Mutating a minibinder against a DUF6881 protein

The target was a DUF6881 domain-containing protein from Gammaproteobacteria, possibly one domain of a longer chain. Its binding site combined hydrophobic and aromatic side chains with several acidic ones, drawn from strands, loops and a helix.

Target sequence: MKYIDVTWNHESSVYPIRLVSEVGADNFEIRKLEFFSDGTVGIATSNQSSKTTLLGTDVVPSIEEINSDPLFFAKVITQQEFDKLWEIHVVNGI

Starting binder, 65 residues: DEERERRREKLRALLEFVRENPPEFREDGGDSEETYARLLAYAPELGLSATDFLRVRAFVRSLSQ

In silico complex, binder last:
Amino acid sequence: MKYIDVTWNHESSVYPIRLVSEVGADNFEIRKLEFFSDGTVGIATSNQSSKTTLLGTDVVPSIEEINSDPLFFAKVITQQEFDKLWEIHVVNGI
Amino acid sequence: DEERERRREKLRALLEFVRENPPEFREDGGDSEETYARLLAYAPELGLSATDFLRVRAFVRSLSQ
């Protein structure tokens, strides 16, 4: 398991400004949180999703690949950091 | 699930199209603002997730080599 936190610099209200993802050993996204500029949070798993938030359908690129585009800033985070966000926004935000 | 497979097929078709029609790149290896704007405009029409867009961007950036 790998956990990534991606900041996306843009001015659109359609796309999140931050994505936080749990990525499996096969590099497919398993769970995610999307943070939007208006403060809403979208979530997705294999069997649950908020309105417009969907899991990626193919391999998630590496940190290095994402960061090759200056509009993105991606970093590795811990499982503890991911689980904390998940608890706040999914478990407690039902 | 069938919707997810359909979205994956669209994503892979887009990647193949970009591979066969590589965008113009600036001298610093960055792609043009036009390429980024076109991709950002097409992603919702294809039903691509934000994570799928990361994959498209990484692929486009890899072509600048």
């Amino acid at each position: 398991m790998k956990y990534i936190d991606v900041t996306w610099n843009h001015e659109s209200s359609v796309y999140p400004i931050r994505l936080v993802s749990e990525v499996g050993a096969d590099n497919f996204e398993i769970r995610k949180l999307e943070f939007f500029s208006d403060g809403t949070v979208g979530i997705a798993t294999s069997n649950q999703s908020s309105k417009t938030t969907l899991l990626g359908t193919d391999v998630v690129p590496s940190i290095e690949e994402i960061n090759s585009d200056p509009l993105f800033f991606a970093k590795v985070i811990t499982q503890q950091e991911f689980d904390k966000l998940w608890e706040i926004h999914v478990v407690n935000g039902i | 699930d069938e919707e997810r497979e359909r979205r994956r097929e669209k994503l892979r078709a887009l990647l193949e199209f970009v591979r066969e029609n590589p965008p113009e790149f600036r001298e610093d290896g960055g792609d043009s603002e036009e390429t980024y704007a076109r991709l950002l405009a097409y992603a919702p029409e294809l039903g691509l997730s934000a994570t799928d867009f990361l994959r498209v961007r990484a692929f486009v950036r890899s072509l600048s080599q």

The binder's third helix made most of the interface, setting L54 against target V6, P61, I66 and F72 and pairing R57 with target D69. Its first helix lay along the target loop from L54 to D58, and its second reached target W8 and Y15. All structures and outcomes described here were computed predictions, and none was measured in a laboratory. Each mutant was built on and compared with the baseline, the best design up to that point.

1. S49Y, in the loop before the binder's third helix, was predicted to diminish binding. The serine had rested against target L54, whereas the mutant could not be placed on the target with confidence. A bulky ring may not have fitted where a small side chain had sufficed. The starting design remained the baseline.

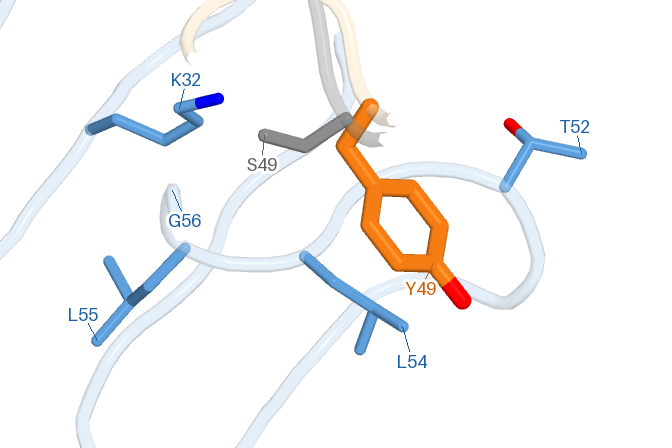
S49Y is shown with the old side chain in gray, the new one in orange, and target K32, T52, L54, L55 and G56 in blue. Each close-up shows one of several predicted models, with close polar atoms joined by dashes; a bond that most other predictions lack is treated as absent in the text.

2. R4Y, in the first helix, was predicted to boost binding greatly. The tyrosine kept the arginine's contact with target T57 but gave up its hydrogen bond to the backbone of target G56. Among other shifts, binder R7 gained a hydrogen bond to the backbone of target L55. The ring may have seated the helix better against this loop than the flexible arginine had. This mutant became the baseline.

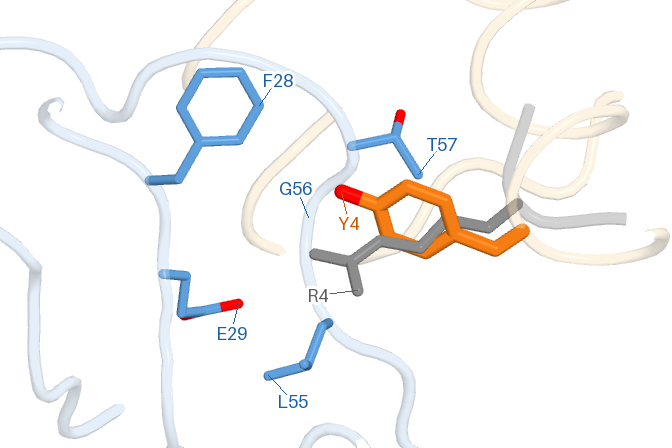
R4Y is shown with target F28, E29, L55, G56 and T57.

3. For S32A, in a binder loop, the predicted effect was negative. Neither residue touched the target consistently, but binder L40 lost contact with target S12, and a backbone hydrogen bond between binder L48 and target Y15 disappeared. The cost was probably indirect, perhaps through a change in loop shape. Serine was retained.

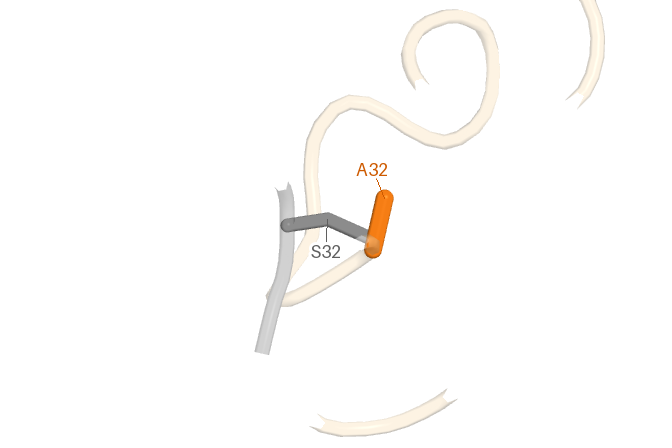
S32A is shown with the old binder superimposed on the new pose and no target residue close enough to draw.

4. Together, F25Y, P44A and R61M were predicted to stabilize the complex. Loop position 25 had no lasting target contact before or after. In the second helix, A44 lost proline's contact with target V14, but it and A43 gained backbone hydrogen bonds to target Y15. In the third, M61 lay against target S68 and D69, without arginine's hydrogen bond to the S68 backbone. Removing a proline can relax a helix, but no single mutation could be credited. All three entered the baseline.

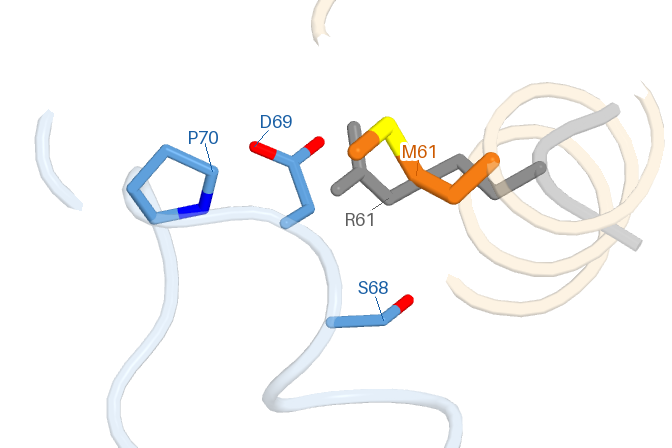
R61M is shown with target S68, D69 and P70.

5. A44L left predicted binding about the same. Leucine reached target V14 as well as Y15, while the backbone hydrogen bonds from binder positions 43 and 44 to Y15 were lost. Added hydrophobic contact may have offset the losses, or neither may have mattered much. Alanine stayed.

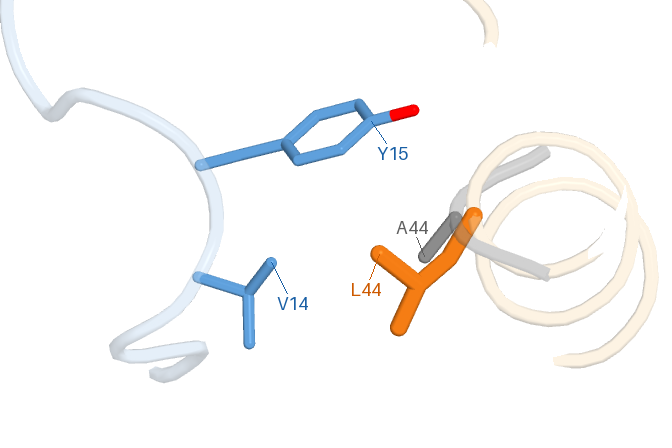
A44L is shown beside target V14 and Y15.

6. L11Y, in the first helix, was expected to hurt. Tyrosine preserved leucine's contact with target D58 and added a hydrogen bond to it, and binder R55 gained a salt bridge to target E65. However, binder L54 and A58 lost their respective contacts with target V6 and E65. The larger ring may have shifted the third helix, costing more than the new polar contacts returned. Leucine was kept.

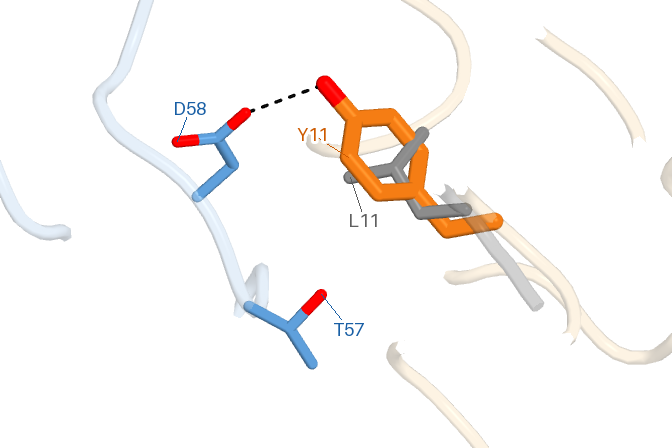
L11Y is shown with target T57 and D58.

7. The predicted effect of S62K, late in the third helix, was neutral. Neither side chain engaged the target steadily, so the added positive charge apparently found no acidic partner. The baseline was unchanged.

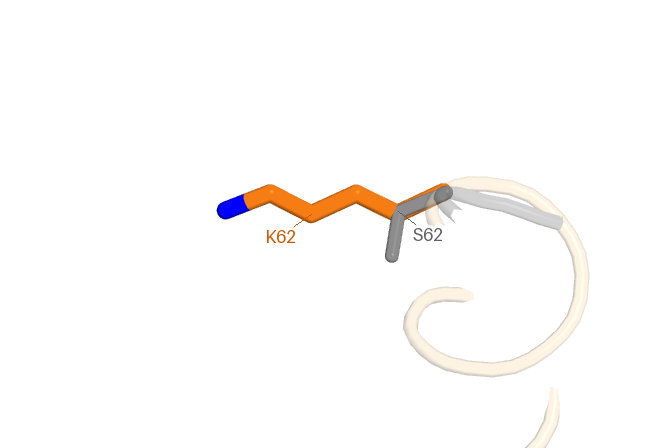
S62K is shown with no target residue within drawing range.

8. With A50D, at the start of the third helix, predicted binding was stronger. Alanine had touched target Y15 and P16; aspartate touched W8, P16 and E34. Binder F53 also gained contact with target F72, while A43 and A44 lost their hydrogen bonds to target Y15. The contacts did not fully explain the gain, since the like charge of target E34 should have been unfavorable. Aspartate often stabilizes the first turn of a helix, which may have contributed. D50 joined the baseline.

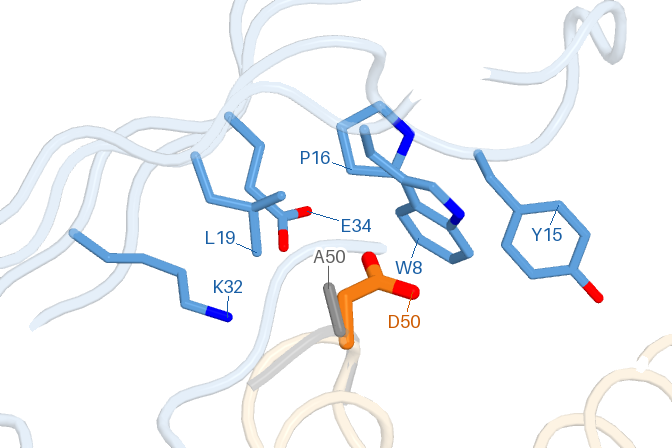
A50D is shown among target W8, Y15, P16, L19, K32 and E34.

9. L40Y, in the second helix, was predicted to destabilize the complex severely. Like leucine, tyrosine lay against target W8 and Y15. Elsewhere, binder F53 lost contact with target F72, and binder L54 gained contact with target P61. These modest changes hardly accounted for so large a penalty, though the rigid ring may have fitted poorly beside the target's aromatics. The mutation was discarded.

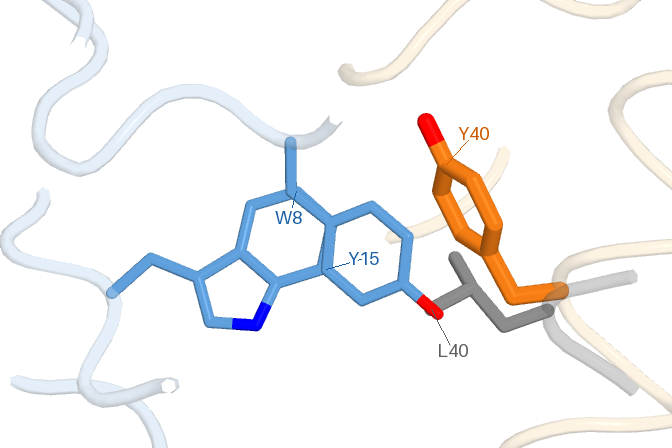
L40Y is shown against target W8 and Y15.

10. The combination of R12Y, L40R and D50E had a strongly negative predicted effect, and no reliable arrangement of the complex emerged. It removed binder R12's salt bridge to target D58, put a charge where leucine had met target W8 and Y15, and lengthened the acid near target E34. Any of these could have contributed, and none was kept.

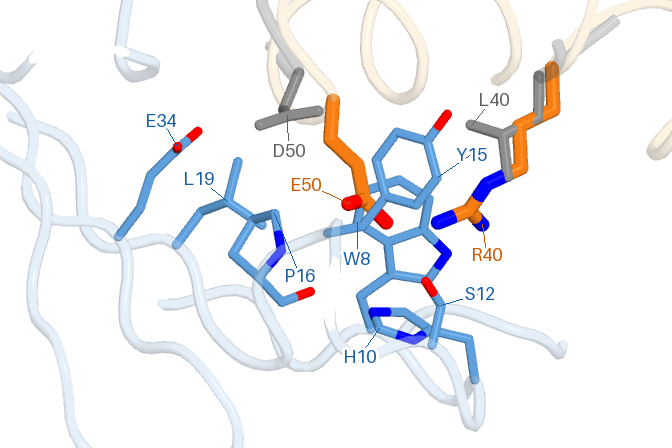
D50E and L40R are overlaid on the earlier design's pose, near target W8, Y15, P16 and E34.

11. R57M, in the third helix, was predicted to diminish binding. Methionine maintained the contact with target F72 but could not replace the salt bridge to target D69, and binder L54 lost contact with target I66. Arginine probably suited this spot by offering both an aliphatic stem for the ring and a charge for the acid. It was retained.

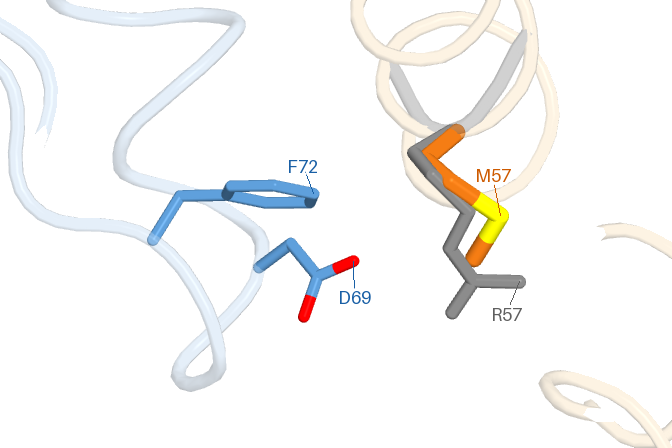
R57M is shown with target D69 and F72.

12. E16A, in the first helix, was expected neither to help nor to hurt. The position made no persistent target contact with either residue, and both are readily accommodated in helices. The baseline kept glutamate.

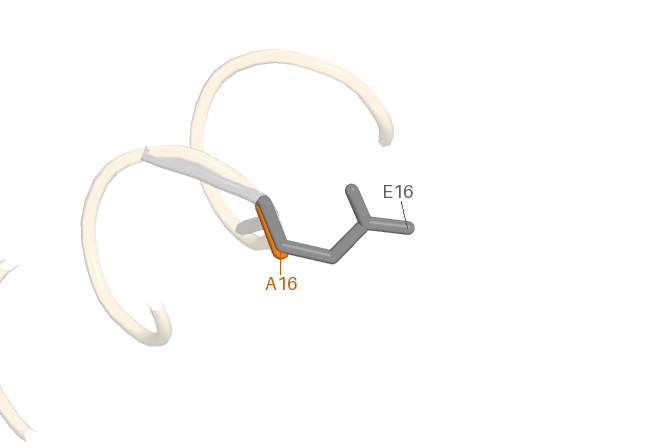
E16A is shown without target residues, none being close enough to draw.

13. Predicted binding was far weaker with L54A, in the binder's third helix. The leucine had nestled among target V6, I66 and F72, and the mutant had no dependable placement. Alanine's methyl group was probably too small to cover this hydrophobic patch, so leucine stayed.

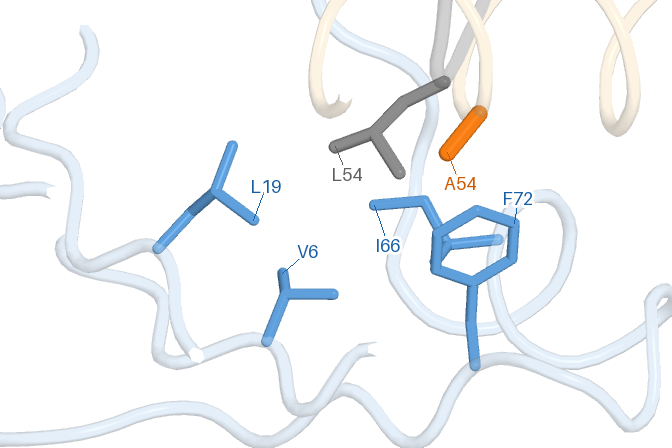
L54A is overlaid on the earlier design's pose, with target V6, L19, I66 and F72.

14. L54I, R57M and L63I were jointly predicted to destabilize the complex. Binder I54 still met target I66 and F72 but exchanged V6 for L19. M57 again lacked the salt bridge to target D69, and binder position 63 remained outside the interface. Since R57M had been unfavorable alone, it could have explained the result, leaving the effects of the isoleucines unresolved. The baseline stood.

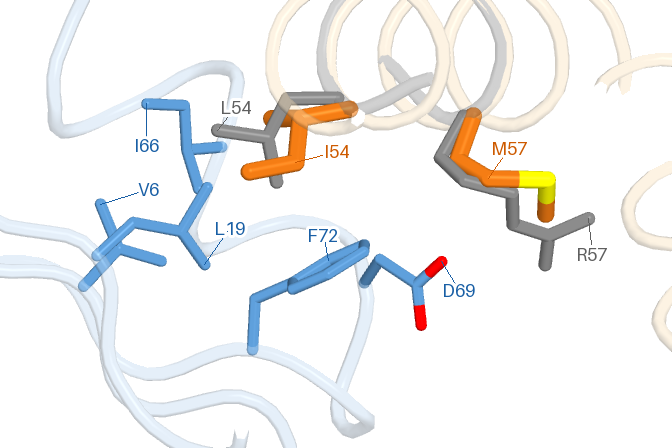
L54I and R57M are shown with target V6, L19, I66, D69 and F72.

15. The mutant carrying R12K, R57Q and A58P was expected to hurt binding badly, and its position on the target was uncertain. Lysine preserved the charge that had paired with target D58, but glutamine removed the one facing target D69. Proline, replacing an alanine that had touched target P61 and E65, may have distorted the third helix. The effects could not be separated, and all three mutations were dropped.

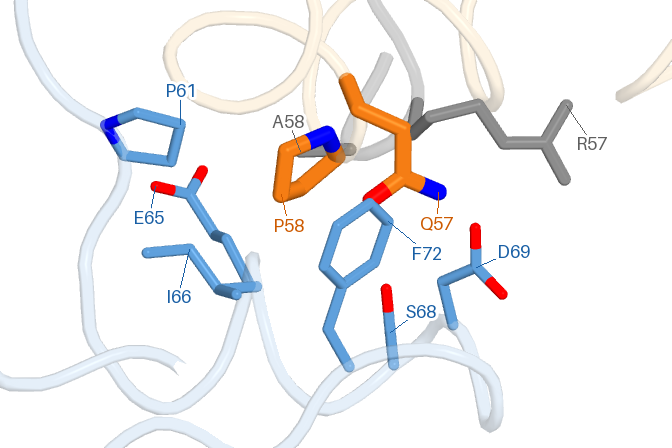
A58P and R57Q are overlaid on the earlier design's pose, near target P61, E65, D69 and F72.

16. L11K, T51H and A58H together were predicted to diminish binding sharply, with no well-defined complex. In the baseline, binder L11 had touched target D58, T51 had hydrogen-bonded to target E29 and K32, and A58 had sat against target P61 and E65. Histidines may have crowded the places held by small residues, although no mutation was tested alone. None was carried forward.

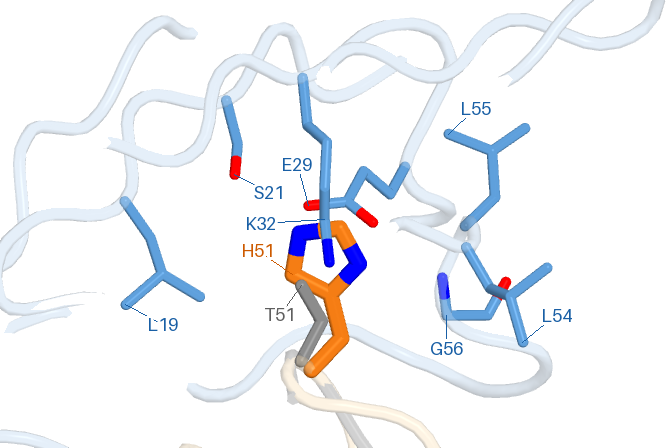
T51H is overlaid on the earlier design's pose, near target L19, S21, E29, K32 and G56.

17. D1S, K10R and R38I made little difference to predicted binding. These positions, at the binder's amino terminus and in its first and second helices, lacked stable target contacts before and after, which probably explained their tolerance. The baseline stayed as it was.

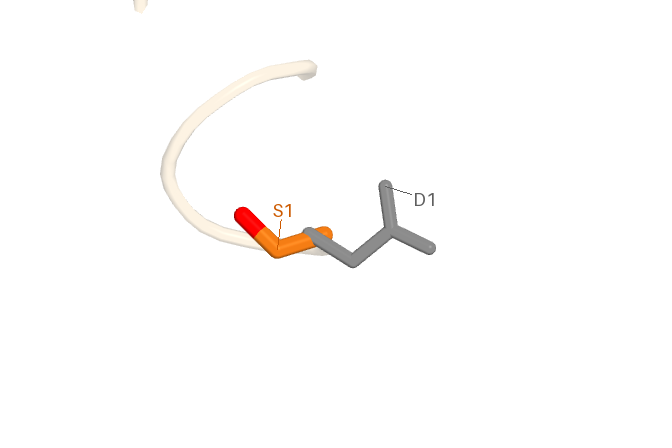
D1S is shown with no target residue near enough to include.

18. For D50E alone, the predicted effect was strongly negative. Aspartate had fitted against target W8, P16 and E34, but the glutamate mutant could not be positioned reliably. Because the charge was unchanged, the extra methylene may have crowded the site or brought the carboxylate too near E34. This mutation could by itself have accounted for the outcome of mutant 10. Aspartate was kept.

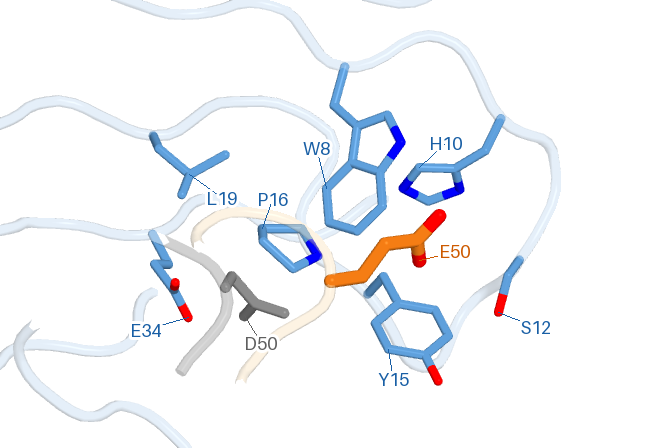
D50E is overlaid on the earlier design's pose, near target W8, Y15, P16, L19 and E34.

19. With D50N, D52R and R57K, predicted binding was much weaker, and no trustworthy binding geometry emerged. Binder D52 had touched target G56 and hydrogen-bonded to the side chain and backbone of target T57, an arrangement that a long, positive arginine was unlikely to reproduce. Neutralizing binder D50 or altering the partner of target D69 could also have contributed. The mutant was set aside.

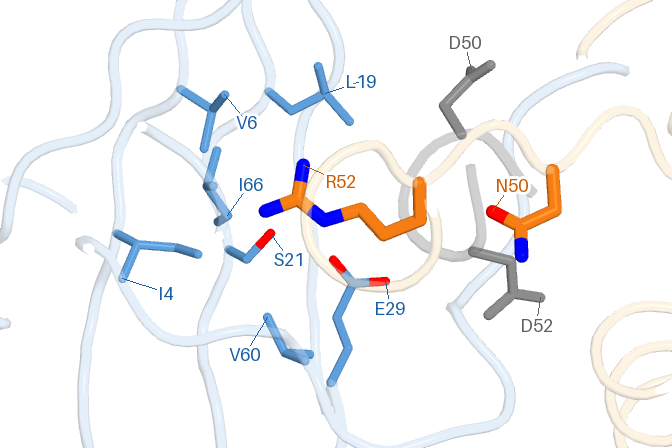
D50N and D52R are overlaid on the earlier design's pose, with target residues including V6, L19, S21 and E29.

The best design overall was mutant 8, which carried R4Y, F25Y, P44A, A50D and R61M. Its predicted binding was far stronger than that of the starting design, and its interface was modelled with confidence.

Final binder: DEEYERRREKLRALLEFVRENPPEYREDGGDSEETYARLLAYAAELGLSDTDFLRVRAFVMSLSQ

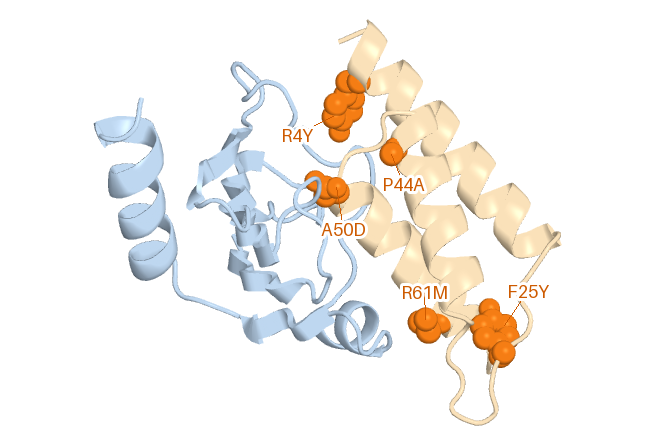
The whole final complex is shown with the target in pale blue, the binder in pale orange, and side chains that differ from the start as orange spheres.

Against this target, the predictions favored a binder anchored by its third helix. Binder position 54 called for a substantial hydrophobic side chain, such as leucine, against target V6, I66 and F72, and position 57 for an arginine reaching target D69. At position 50, aspartate was preferred to alanine and strongly preferred to glutamate. Binder T51 hydrogen-bonded to target E29 and K32, D52 did so to target T57, and the small A58 met target P61 and E65, although these positions were changed only in combinations.

On the flanking helices, the predictions favored tyrosine at binder position 4 against target T57, and leucine at 40 against target W8 and Y15. Binder L11 and R12 met target D58, the latter through a salt bridge, while Y25, A44 and M61 were supported only as a group. The changes to avoid were tyrosine at 11, 40 or 49, alanine at 32 or 54, a longer acid at 50, loss of the charge at 57, and probably proline within the third helix. Most mutations away from the interface offered no predicted gain.